# Side-chain swaps in a nanobody against a CRM domain-containing protein

The target was a CRM domain-containing protein from an endosymbiont of Galathealinum brachiosum: MPLSKPQMKHLVSLTHNLKAVIMIGQNGLTENILKELEIALDFHELVKIKIASGDKGTLNQIIEQLIHKTSAEKVKAIGKTLTLFRRNTQKPKIDLPKR

The starting binder was a 122-residue nanobody (VHH): QVQLQESGGGLVQAGGSLRLSCAASGTTSDIIAMGWYRQAPGKERELVAGIYLERYTIYADSVKGRFTISRDNAKNTVYLQMNSLKPEDTAVYYCAVSRYFSFLGSGEYLYWGQGTQVTVSS

The site combined an extended stretch of the target, K19 to M23, with a helical face running from N32 to H44. The nanobody's CDR1 met the former, CDR2 lay against the helix, and CDR3 reached both. Numbering is sequential along each chain and follows no antibody scheme. All structures and binding effects here were computed, and none was measured in a lab.

Each candidate was compared with the parent sequence, meaning the best design up to that point.

## 1. F101I

F101I was flagged for a predicted affinity gain. In CDR3, F101 had packed against target V21, I22, I39, A40 and H44. Isoleucine kept the backbone hydrogen bond to V21 and settled against I22, E36 and A40.

Meanwhile, binder Y52 moved its hydrogen bond from target E36 to H44 and picked up packing with H44 and F43, while binder Y56 lost F43. The smaller side chain may have cleared the way to H44. This candidate became the parent sequence.

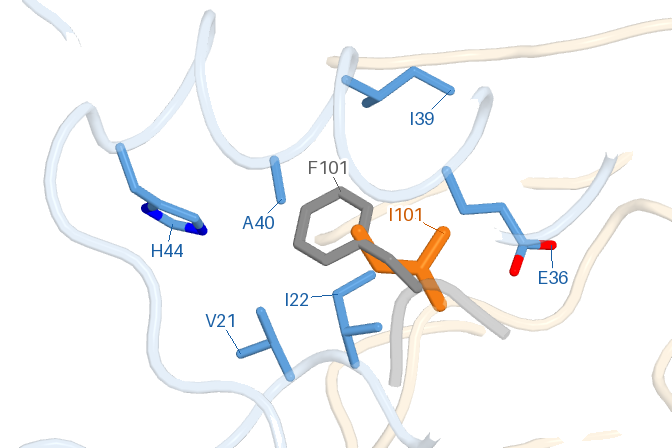
F101I with target V21, I22, E36, I39, A40 and H44, showing the old side chain in gray, the new one in orange and target residues in blue. In every panel, a dashed line is a polar contact in that particular model; the text counts only contacts that most of the models share.

## 2. Y100F

Y100F was predicted to destabilize the complex. Both rings at this CDR3 position covered target A20, V21, I22 and M23, and binder Y56 even regained target F43. The tyrosine hydroxyl seemed to matter, but the contacts did not show why.

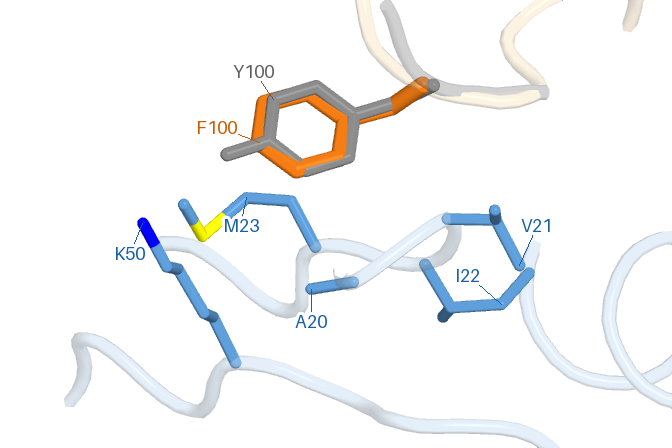
Y100F beside target A20, V21, I22, M23 and K50.

## 3. Y100M

Variant Y100M behaved as a badly compromised binder in the prediction. It could not be placed reliably on the target. A flexible methionine was probably a poor substitute for the flat ring lying along target A20 to M23.

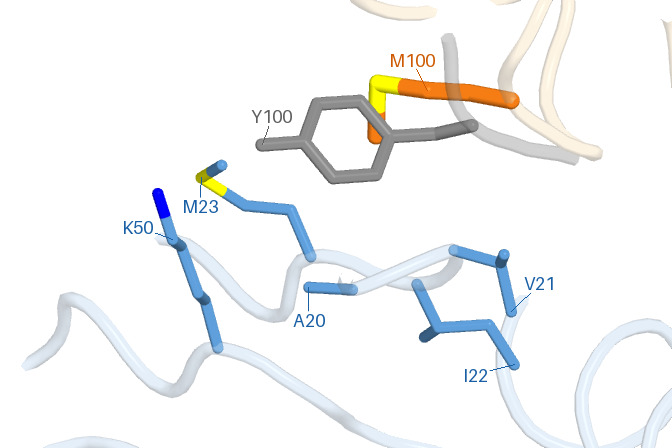
Y100M with target A20, V21, I22, M23 and K50.

## 4. Y100T

Following Y100T, modelled binding was severely impaired, again without a trustworthy pose. Threonine has a hydroxyl too, but was likely too short to span the four target residues that tyrosine covered. Y100 stayed.

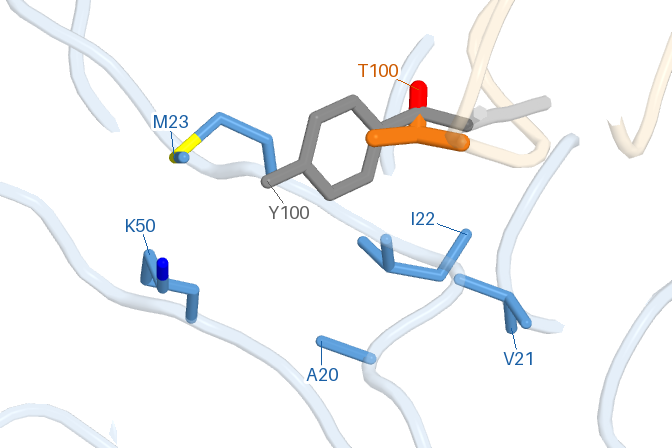
Y100T laid onto the parent's pose, with target A20, V21, I22, M23 and K50.

## 5. Y52I

Computationally, the binder carrying Y52I bound far less favorably than the parent sequence, and its position became uncertain. In CDR2, Y52 had rested against target F43 and H44 and hydrogen-bonded to the histidine. Isoleucine has neither that reach nor a polar tip, which plausibly explained the loss.

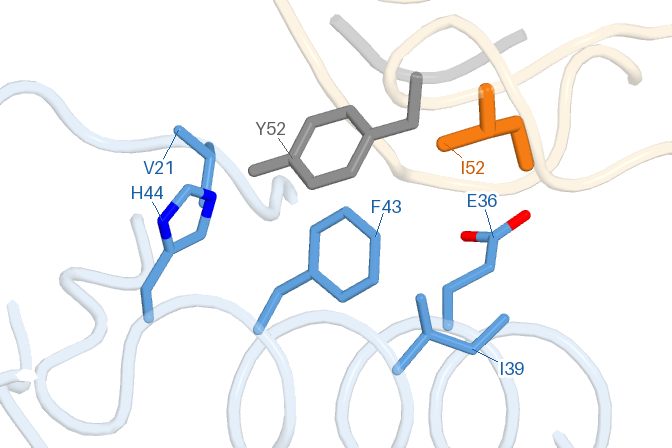
Y52I among target V21, E36, I39, F43 and H44.

## 6. L53G and I101A

As a variant of the parent sequence, L53G with I101A was predicted to be a much weaker binder. No dependable pose emerged. CDR2's L53 had touched target F43, and I101 had contacted target I22, E36 and A40. Both swaps removed hydrophobic surface, so neither could be blamed alone.

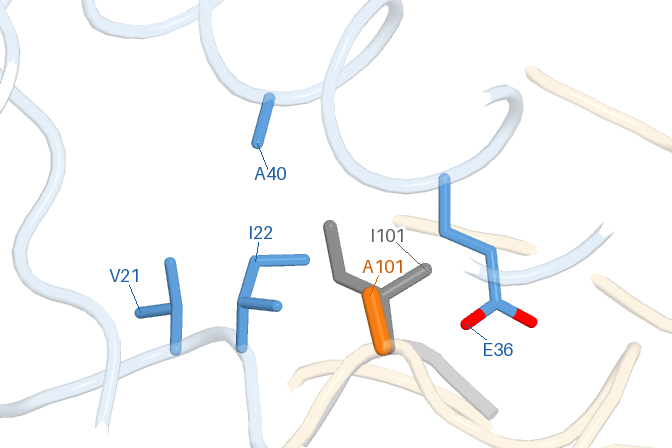
I101A with target V21, I22, E36 and A40.

## 7. I32M and Y52L

The pair I32M and Y52L was flagged for a large predicted affinity loss, with the binding geometry unresolved. In the parent, CDR1's I32 leaned on target V21, and Y52 bonded to target H44. Leucine cannot make that bond, though the methionine may also have contributed.

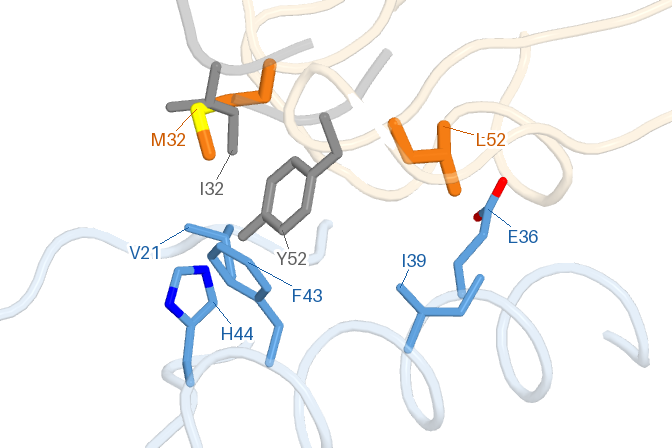
Y52L and I32M near target V21, E36, I39, F43 and H44.

## 8. R55L and G105F

Together, R55L and G105F stabilized the modelled complex. In CDR2, leucine preserved the contact with target F43 while removing a positive charge near target K91. In CDR3, G105 had lacked a steady partner, whereas F105 lay against target N32, K35, E36 and I39 and made backbone hydrogen bonds to N32 and E36.

Binder Y56 gained target F43 as binder L53 lost it, and binder I101 traded target A40 for I39. A backbone bond to target E36 passed from binder F103 to S106. Less repulsion and fuller coverage of the helix were both plausible causes, and both swaps entered the parent sequence.

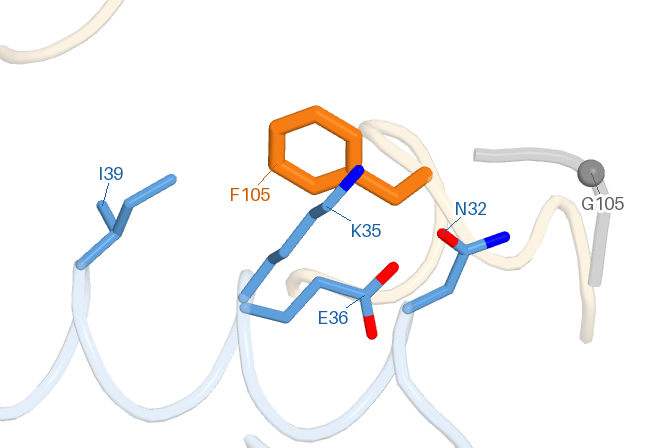
G105F with target N32, K35, E36 and I39, the old binder laid onto the new pose.

## 9. I101F

The reversion I101F behaved as a much poorer binder in the prediction. The backbone bond to target V21 survived, as did packing with I22 and E36, but binder positions 101 and 105 both lost target I39. Like the first candidate, this suggested that isoleucine fitted the space better than a bulky ring.

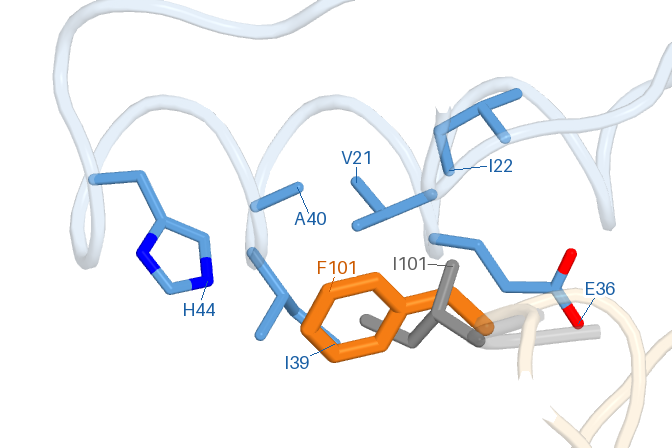
I101F among target V21, I22, E36, I39, A40 and H44.

## 10. I32V and F105H

Following I32V and F105H, computed binding fell sharply. The shorter V32 no longer held target V21. H105 touched target I33 and hydrogen-bonded to E36 but gave up phenylalanine's broad helix contact, and binder S106 lost both its bonds to target E36. Either swap could have driven the decline.

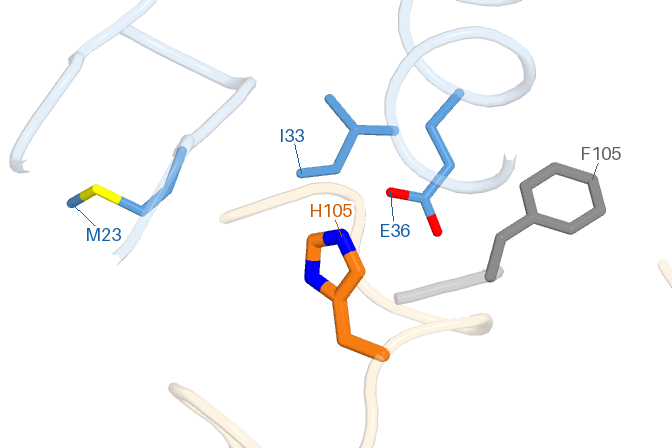
F105H with target M23, I33 and E36, the old binder laid onto the new pose.

## 11. Y56R and Y100F

Computationally, the candidate carrying Y56R and Y100F bound far less favorably than the parent sequence and had no reliable placement. CDR2's Y56 had covered target I39 and F43, a hydrophobic patch unlikely to welcome a charge. However, Y100F had already hurt in an earlier parent, so arginine's share was unclear.

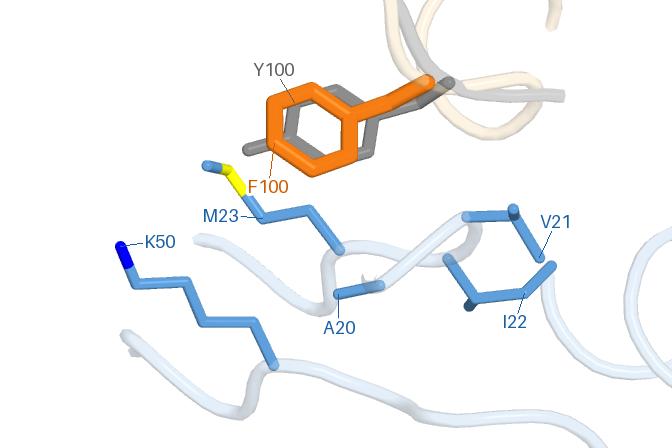
Y100F alongside target A20, V21, I22, M23 and K50.

## 12. L104G

Relative to the parent sequence, L104G was a much weaker predicted binder. By now this CDR3 leucine only grazed target E36 and I39, and glycine grazed N32 and E36. Binder I101 shifted from target I39 to A40, and a backbone bond to E36 moved from binder F105 to F103. Glycine's flexibility may have unsettled the loop.

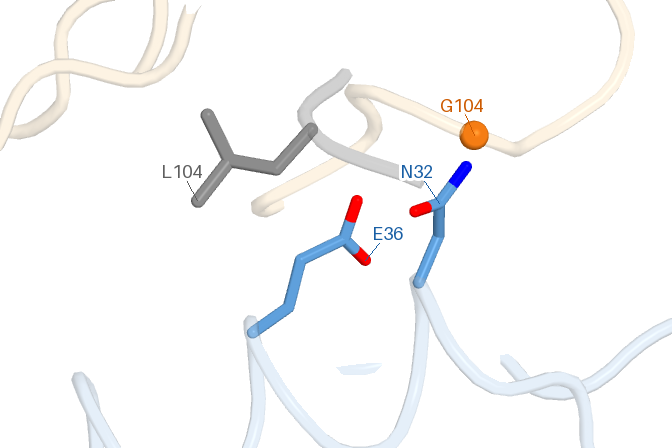
L104G with target N32 and E36, the old binder laid onto the new pose.

## 13. S102N

S102N was flagged for a predicted gain in affinity. This CDR3 serine had only brushed target E36, whereas asparagine hydrogen-bonded to the backbone of target M23. Binder I101 also recovered target A40. The longer amide side chain probably reached a partner that serine could not, and the swap joined the parent sequence.

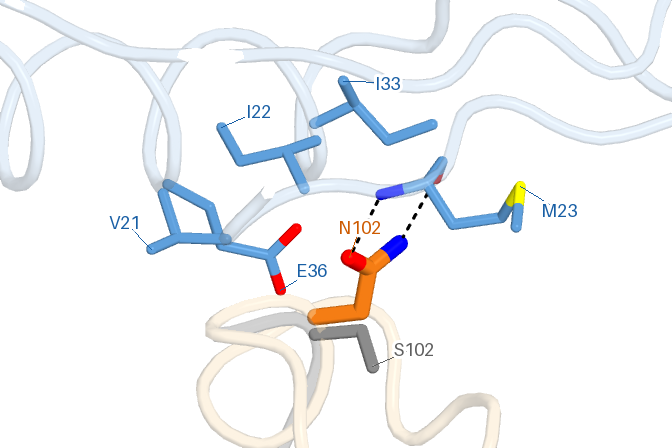
S102N with target V21, I22, M23, I33 and E36.

## 14. L104G

In the parent now carrying N102, L104G strongly destabilized the predicted complex. Leucine's faint contacts with target E36 and I39 shrank to E36 alone, and binder S106 lost a hydrogen bond to that glutamate. The result again pointed to a role in supporting the loop.

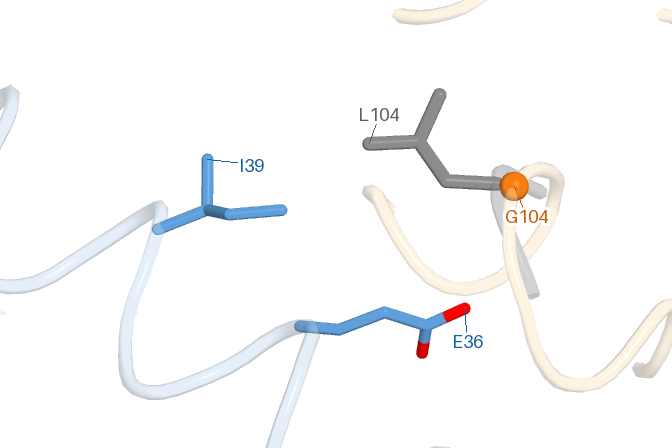
L104G beside target E36 and I39.

## 15. Y52L

Variant Y52L was modelled as a severely compromised binder. Tyrosine's hydrogen bond and packing with target H44 disappeared, leaving leucine just skimming I39. Binder I101 also exchanged target I39 for packing with V21. As with Y52I, hydrophobicity alone seemed insufficient here.

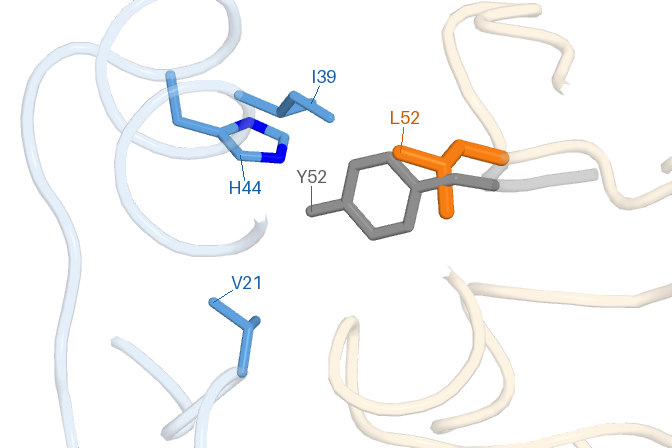
Y52L with target V21, I39 and H44.

## 16. F103N

Following F103N, predicted binding was greatly impaired, and the pose was no longer well defined. This CDR3 phenylalanine had made only glancing contact with target E36, so the contacts did not explain the loss. The ring may have helped shape the loop.

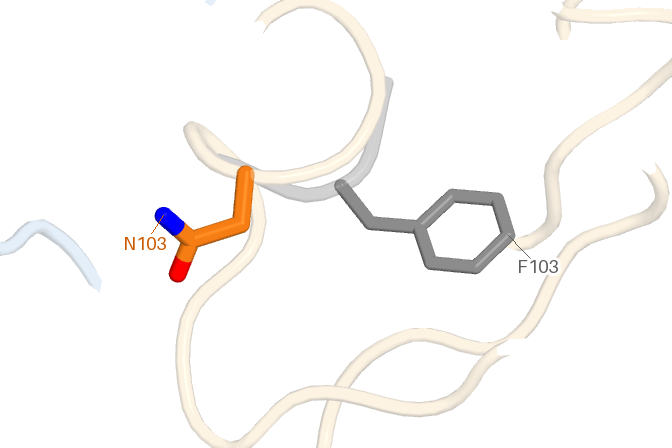
F103N, with no target residue close enough to be drawn.

## The resulting design

The best design was candidate 13, which carried R55L, F101I, S102N and G105F and was predicted to bind far better than the start, with a confidently modelled interface.

Its sequence was: QVQLQESGGGLVQAGGSLRLSCAASGTTSDIIAMGWYRQAPGKERELVAGIYLELYTIYADSVKGRFTISRDNAKNTVYLQMNSLKPEDTAVYYCAVSRYINFLFSGEYLYWGQGTQVTVSS

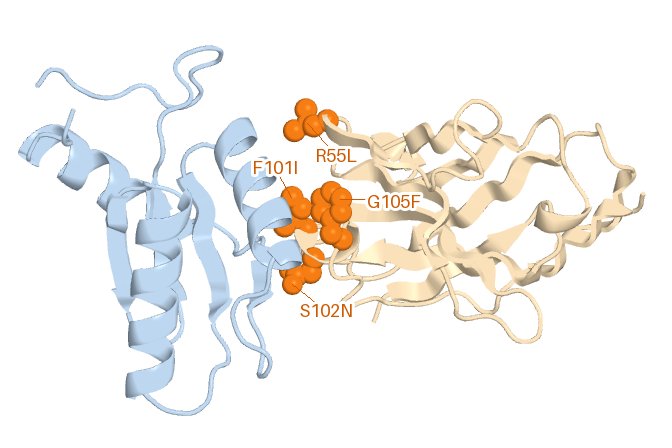
The final complex, with the target in pale blue, the binder in pale orange and side chains that differ from the start as orange spheres.

## What this target wants

Along target K19 to M23, the predictions favored tyrosine at binder position 100, a compact, branched isoleucine at 101, and asparagine at 102 to reach the target backbone. Binder D30 added a salt bridge to target K19, while binder I32 and Y109 covered target V21 and M23, though none of these three was varied alone.

On the helix, they favored binder Y52 as a hydrogen-bonding ring for target H44. The best design also placed hydrophobic L55 and Y56 over target F43, with binder F105 and S106 engaging target E36. The side-chain preferences at 55, 56 and 105 rested only on paired swaps.

The predictions argued against aliphatic replacements for binder Y52, any tested substitute for Y100, and phenylalanine at 101. They also favored keeping bulky hydrophobic residues at 103 and 104, even though these ended up scarcely touching the target.